# Reshaping a nanobody against a DUF603 domain protein

The target, a DUF603 domain-containing protein from Oscillospiraceae: MKKHAELTASQIRYLIAIKRLYERQGSVRGADIARELKVSKASVHRMMDFFEQVQYVKRDCGKHIVLTDDGMGKALEYEKYSMELNKRLFHSELCDNIEETAICYFLANLSEEKLACLFPKEAGI

The starting nanobody: EVQLVESGGGLVQAGESLRLSCAASGSLSDSDVVGWYRQPPGKQREGVAAIVLFGVIVYAESVKGRFAISKANAKNTVYLQMNSLRPEDTAVYYCKVSNKEGPYWGQGTQVTVSS

This is the structural model for those sequences.
Amino acid sequence: MKKHAELTASQIRYLIAIKRLYERQGSVRGADIARELKVSKASVHRMMDFFEQVQYVKRDCGKHIVLTDDGMGKALEYEKYSMELNKRLFHSELCDNIEETAICYFLANLSEEKLACLFPKEAGI
Amino acid sequence: EVQLVESGGGLVQAGESLRLSCAASGSLSDSDVVGWYRQPPGKQREGVAAIVLFGVIVYAESVKGRFAISKANAKNTVYLQMNSLRPEDTAVYYCKVSNKEGPYWGQGTQVTVSS
């Protein structure tokens, strides 16, 4: 059974956070991500280097972080699955840091077969 | 429907340990998601630890390495072992169980950690 995601749970969490910050405020800097995820600026810097390497983000004018088309596509896909998992596992919209951590772990590590067990066919995933 | 009753809270000194228990009125299964949440004084309820499907366990960063969640399905009980307690761990602790029918919450147990 092939693994559905190629990103780690932390990478998925960052990707969704960038997309949500952009939707909320129109632009994203590393400091915004650090504040949103409660992580160090050094950790954000290393993660943005990784996302640039895999072409999920780029930087404009030296500071703003922008999702590429591929990065946005992945962020939307993971966010959709994250909302469905949260609804089924925790019966909440989306919320708590431990719930988000569990969901990102599932998205990163579960096979398509095990994820399908969480989403019956009537759910369309 | 599931009724949950927490116990094991109390007043302790910083550095001490407590073990919380959550007795469920119905059968717990491997498909149920169980967790502990807490509400510090004057703050919103926050997640502490959860056991989700396939044996996956998650912890809030602030309790990692100090707290351990476990469950005994045969005893219909969820536990939270809390070691190296700090004053900021002071809160009402709530047990939560989620199954297909919805989430169920306990009434909470007070944990107070004095310095």

The site is a mostly helical surface, with a hydrophobic patch (target L89, F90, I98, A102, Y105, F106) beside a loop carrying target H91, S92 and D96. The nanobody's CDR1 and CDR2 cover the patch and CDR3 meets the loop, while its K96 and framework Y37 pair with target E99.

All structures and outcomes here are computed, not measured. Both chains are numbered sequentially. Each design mutates the reference, the best nanobody so far, and is compared with it.

## Design 1

V to A at position 33, V to M at 58 and K to Y at 96 are predicted to weaken binding greatly. The nanobody has no reliable placement. V33 had covered target L89 and F90, and V58 target I98 and A102. Tyrosine cannot reproduce K96's salt bridge to target E99, one plausible cost.

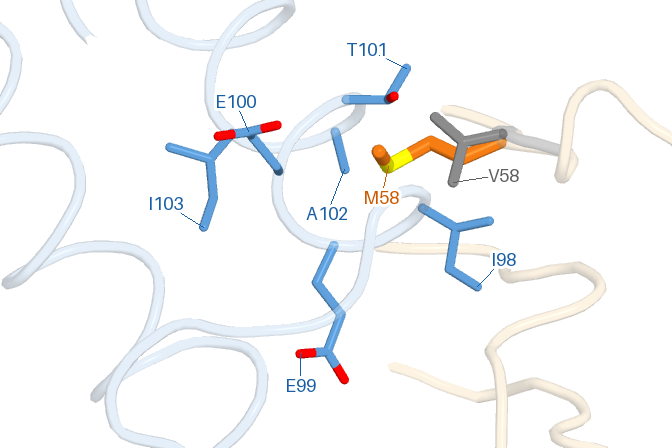
V to M at 58, overlaid on the reference pose near target I98 and A102, with old side chains gray, new ones orange and target residues blue. Dashes in these pictures mark polar contacts in a single prediction; the text follows the consensus of the predictions, so the two can differ.

## Design 2

With V to I at position 52, Y to L at 59 and N to Q at 99, predicted binding is far weaker. The pose becomes uncertain. V52 rests against target F90 and F106, where an extra carbon may not fit. Y59 only grazes target I98, and N99 bonds to target H91 through backbone.

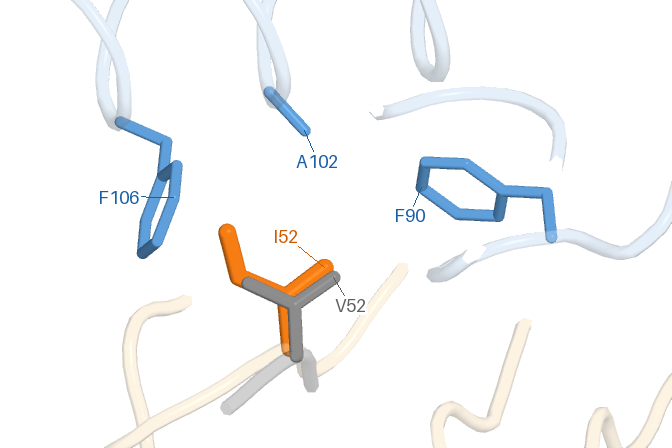
V to I at 52, with target F90, A102 and F106.

## Design 3

F to L at position 54, E to D at 101 and G to D at 102 underperform badly in silico. No clear pose emerges. Leucine offers target L110 and K114 less surface than F54 did, though replacing glycine could also strain CDR3.

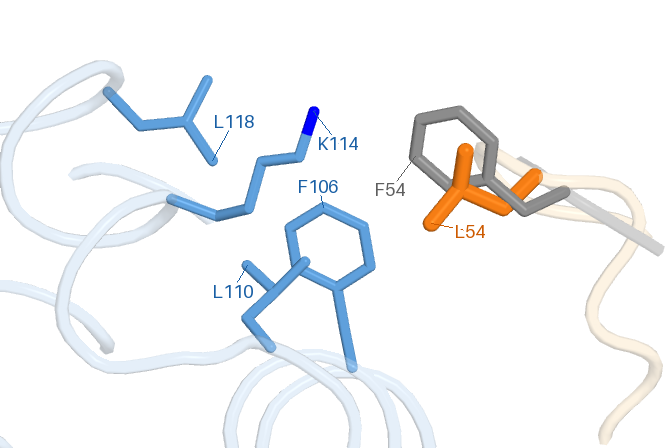
F to L at 54, with target L110 and K114.

## Design 4

L to F at position 53, Y to D at 59 and K to I at 100 are predicted to diminish binding sharply. L53 had touched target L89 and L118, but without a dependable pose, the ring's effect there is unknown.

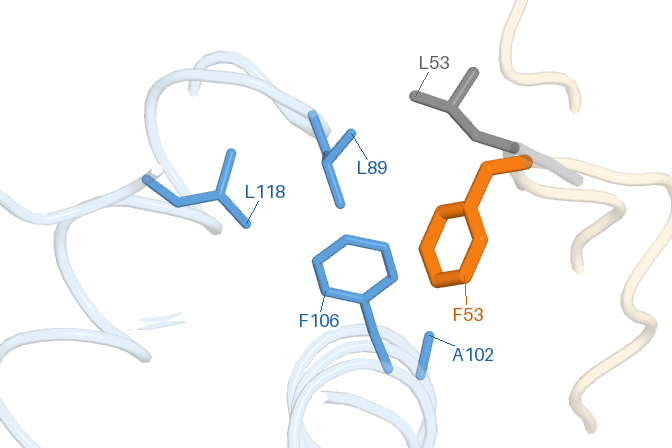
L to F at 53, with target L89 and L118.

## Design 5

Combining V to W at position 56, K to H at 96 and N to S at 99 is predicted to destabilize the complex severely. The docking is unresolved. Tryptophan may crowd target Y105 and F106, where V56 sat, and the shorter, mostly neutral histidine is a poor partner for target E99.

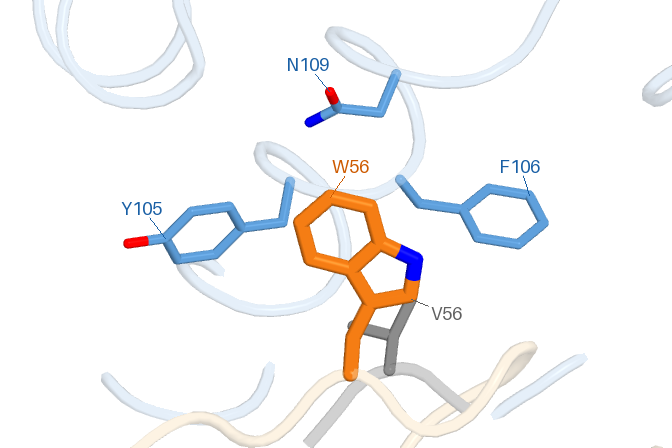
V to W at 56, with target Y105 and F106.

## Design 6

Predicted binding is much weaker with L to W at position 53, S to F at 98 and P to Y at 103. No placement is convincing. All add bulk, respectively near target L89, the target's 89–91 stretch and target H91, so crowding is plausible.

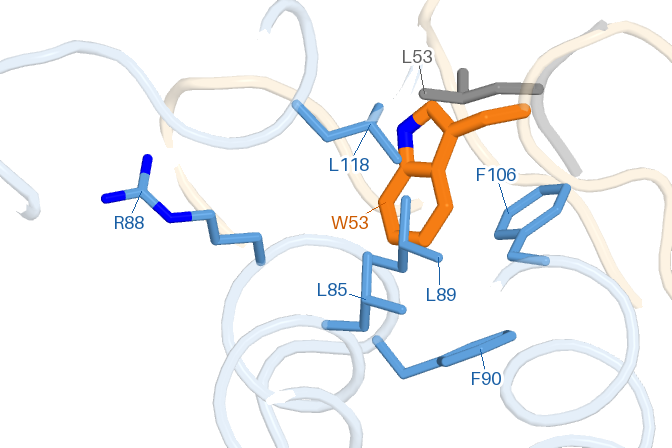
L to W at 53, overlaid on the reference pose near target L89 and L118.

## Design 7

L to G at position 53, Y to N at 59 and S to R at 98 underperform by a wide margin in silico. The pose is again undefined. Glycine removes the side chain that met target L89 and L118, while arginine may need more room than S98 has beside target F90.

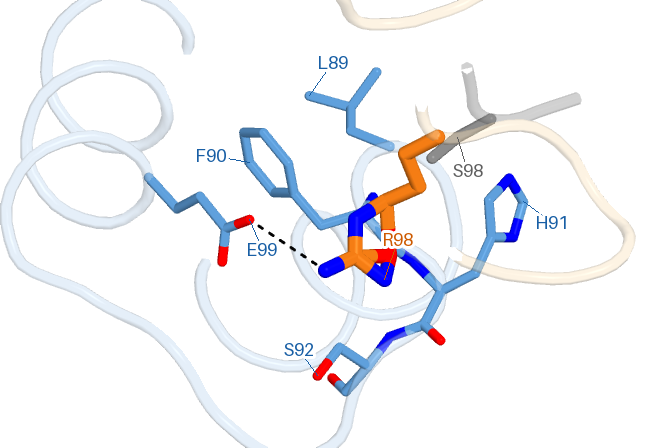
S to R at 98, with target L89, F90 and H91.

## Design 8

V to M at position 33, V to I at 58 and K to L at 100 are predicted to weaken binding markedly. The nanobody finds no settled position. Both valines already lie against the hydrophobic patch, so enlarging them may spoil the fit despite suitable chemistry.

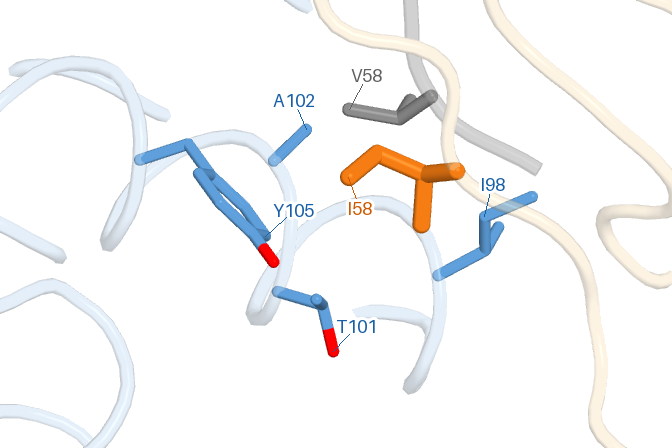
V to I at 58, with target I98 and A102.

## Design 9

With V to I at position 33, Y to K at 59 and E to D at 101, predicted binding is weaker. The pose is unreliable. Only V33 had substantial contact, with target L89 and F90, suggesting limited room there, although losing Y59 could affect the nanobody's own structure.

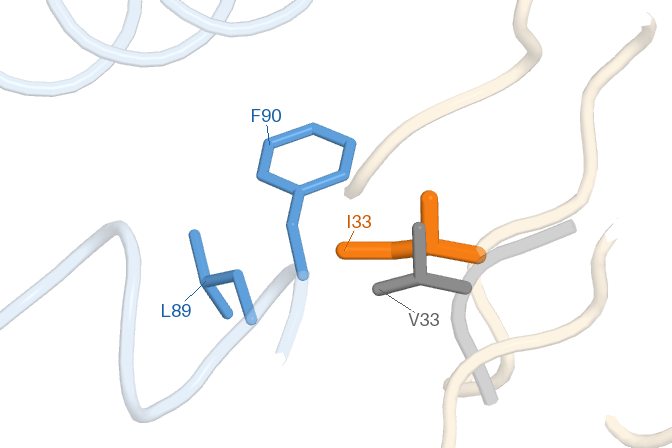
V to I at 33, with target L89 and F90.

## Design 10

A to F at position 50, V to I at 56 and N to R at 99 underperform in silico. F50 reaches target F90, I98 and E99, and R99 keeps the backbone bond to target H91. However, V52 and I56 both lose target F106, perhaps because the new ring props CDR2 away.

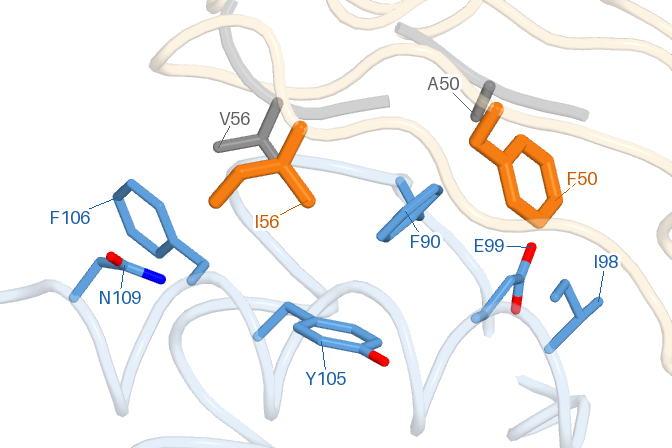
V to I at 56 and A to F at 50, with target F90, I98, Y105 and F106.

## Design 11

D to N at position 32, K to S at 100 and G to R at 102 are predicted to strengthen binding. D32 had no steady contact, whereas N32 hydrogen-bonds to the backbone of target R88, plausibly because an amide can donate where a carboxylate cannot. V52 gains target L89, while S100 and R102 only brush the target. This becomes the reference.

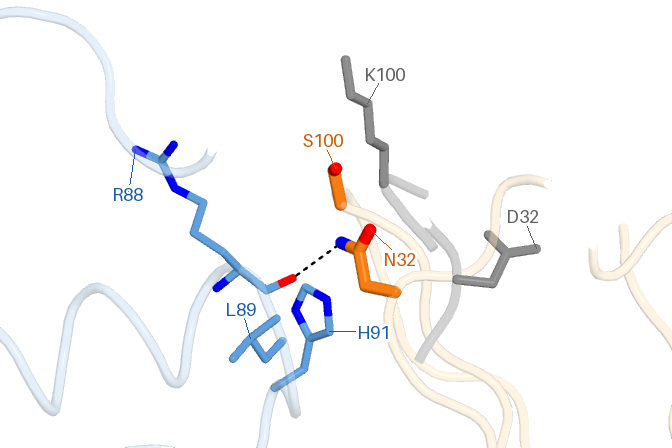
K to S at 100 and D to N at 32, with target R88, L89 and H91.

## Design 12

F to Y at position 54, V to P at 56 and P to D at 103 are predicted to destabilize the complex greatly. No trustworthy pose remains. Proline may distort CDR2 over target Y105 and F106, and aspartate puts a charge where P103 lay against target H91.

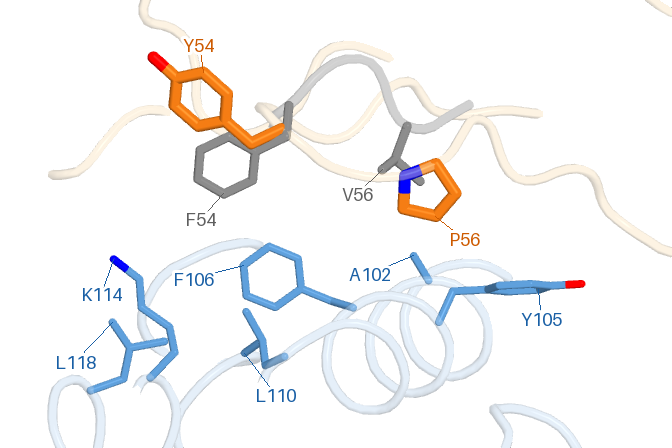
F to Y at 54 and V to P at 56, with target Y105, F106 and K114.

## Design 13

V to A at position 33, E to A at 101 and P to H at 103 outperform the reference in silico. H103 keeps proline's contact with target H91 and adds a hydrogen bond to its backbone. The backbones of S100 and A101 also bond to that residue. A33 retains target F90 and gives up target L89, which N32 picks up, while S98 settles against target F90.

All three mutations carry forward. Alanine at 33 also appeared in design 1, so its companions probably explain that loss.

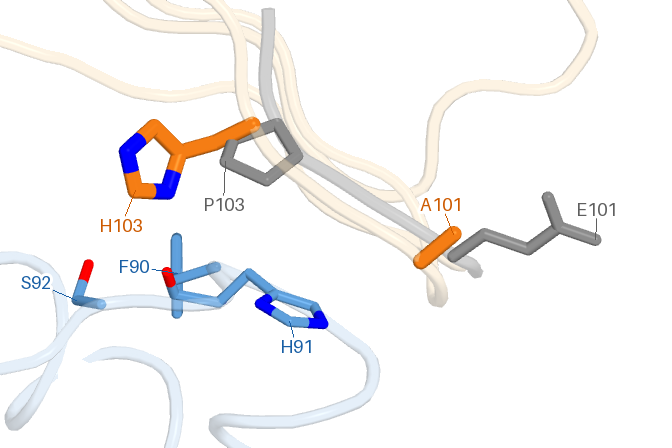
P to H at 103 and E to A at 101, with target F90, H91 and S92.

## Design 14

A to V at position 50, V to I at 56 and S to G at 98 are predicted to boost binding. V50 rests on target F90 and I98, which alanine hardly reached, and I56 adds target A102 to Y105 and F106. G98 gives up serine's contact with target F90 and its bond to the backbone of target L89. Elsewhere, A33 regains target L89, V52 trades target F106 for A102, and F54 shifts from target L110 and L118 toward E113.

This becomes the reference. Since design 10 also had I56, the contrast may reflect valine fitting position 50 better than phenylalanine, though other residues differ too.

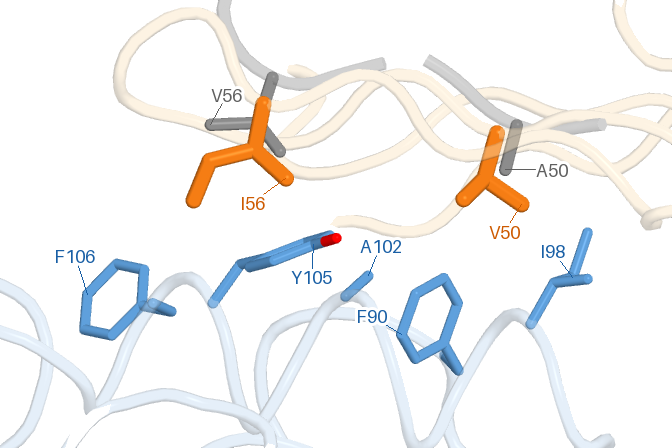
V to I at 56 and A to V at 50, with target F90, I98, A102 and F106.

## Design 15

Predicted binding is far weaker after A to P at position 33, V to A at 58 and S to G at 100. P33 and V50 lose target F90, A58 no longer reaches target I98, and N32 loses target R88 and L89. A backbone bond from G100 to target H91 apparently cannot offset the thinner hydrophobic coverage.

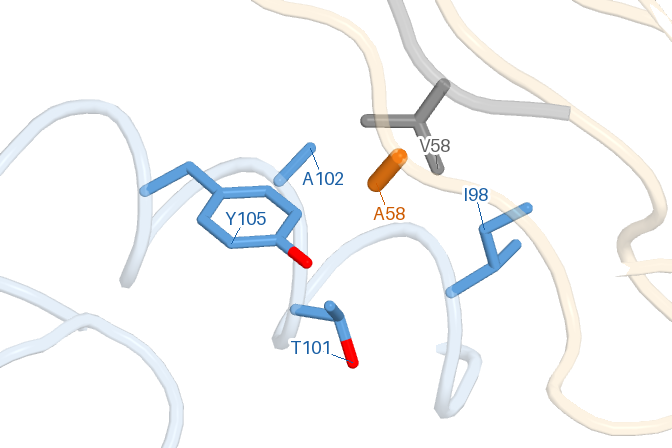
V to A at 58, with target I98, T101, A102 and Y105.

## Design 16

A to L at position 33, V to T at 52 and S to R at 100 are predicted to diminish binding severely. L33 trades target L89 for L94, and the more polar T52 loses target L89 and F90. V50 also leaves target F90. N32 moves its bond from target R88 to L89, and R100's backbone bonds to target H91. Together these suggest a shifted, poorer fit over the patch.

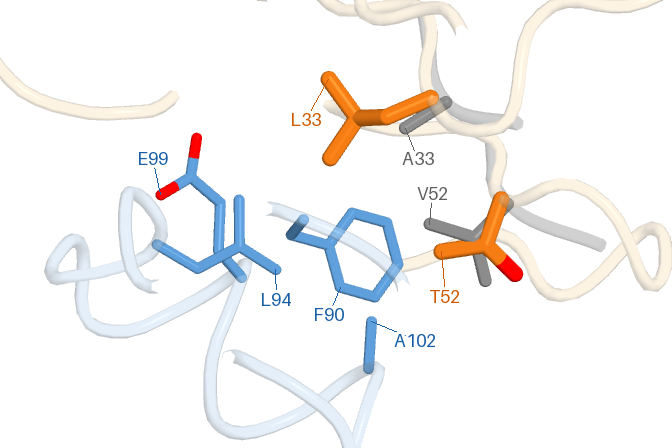
A to L at 33 and V to T at 52 near target F90, L94 and A102, with the old nanobody overlaid on the new pose.

## Design 17

V to Y at position 50, Y to V at 59 and G to R at 98 underperform heavily in silico. The placement is indeterminate. Tyrosine may overfill V50's space against target F90 and I98, and arginine brings bulk where glycine just skimmed target L89.

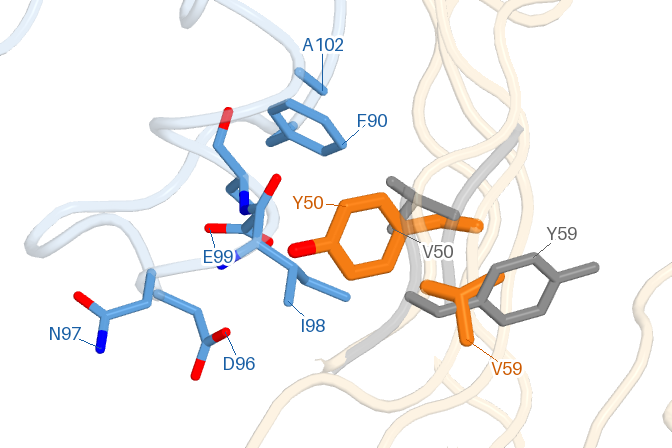
V to Y at 50 and Y to V at 59, overlaid on the reference pose near target F90 and I98.

## Design 18

F to Y at position 54, N to D at 99 and A to Q at 101 are predicted to weaken binding. Y54 keeps target F106 but loses target E113, K114 and C117, perhaps because its hydroxyl is awkward there. D99 preserves the backbone bond to target H91, Q101 remains peripheral, and K96 no longer lies against target F90.

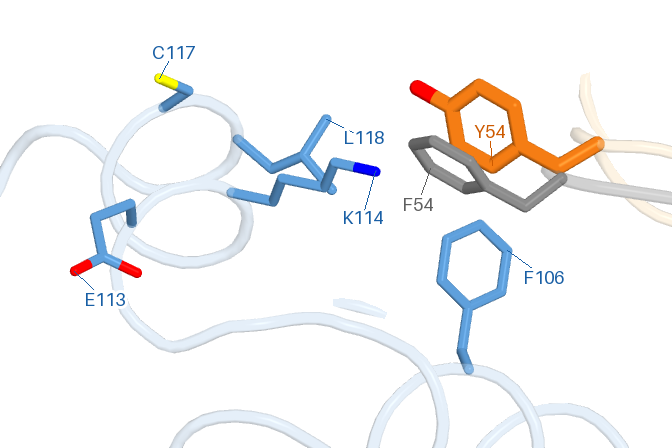
F to Y at 54, with target F106, E113, K114 and C117.

## What the target wants

Design 14 is the best overall, with far stronger predicted binding than the start and a moderately confident interface.

Its sequence: EVQLVESGGGLVQAGESLRLSCAASGSLSDSNAVGWYRQPPGKQREGVAVIVLFGIIVYAESVKGRFAISKANAKNTVYLQMNSLRPEDTAVYYCKVGNSARHYWGQGTQVTVSS

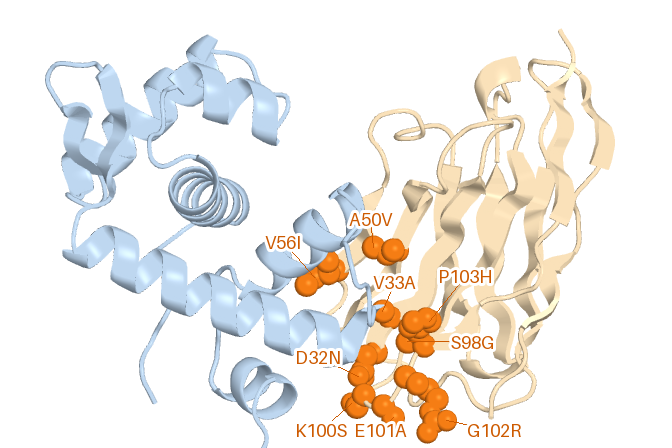
The final complex, with target pale blue, nanobody pale orange and side chains that differ from the start as orange spheres.

Mutations always came in groups, so individual preferences are inferences. The predictions favor compact hydrophobic side chains over the target's patch: A33, V50 and V52 around target F90, and I56 and V58 along target I98 to F106. F54 supplies a nonpolar ring between target F106 and C117.

They also favor polar partners at the edges: an amide at 32 for the backbone of target R88, K96 and Y37 for target E99, and the backbone of G47 for target D96. Target H91 is held by H103 and by CDR3 backbone at 99 and 102.

The predictions disfavor aromatics at 50, bulk at 33 or 98, proline at 33 or 56, and a polar residue at 52. Every design replacing L53, F54, V58, Y59, K96 or N99 also underperforms in silico, although the contacts do not explain this for Y59 or N99.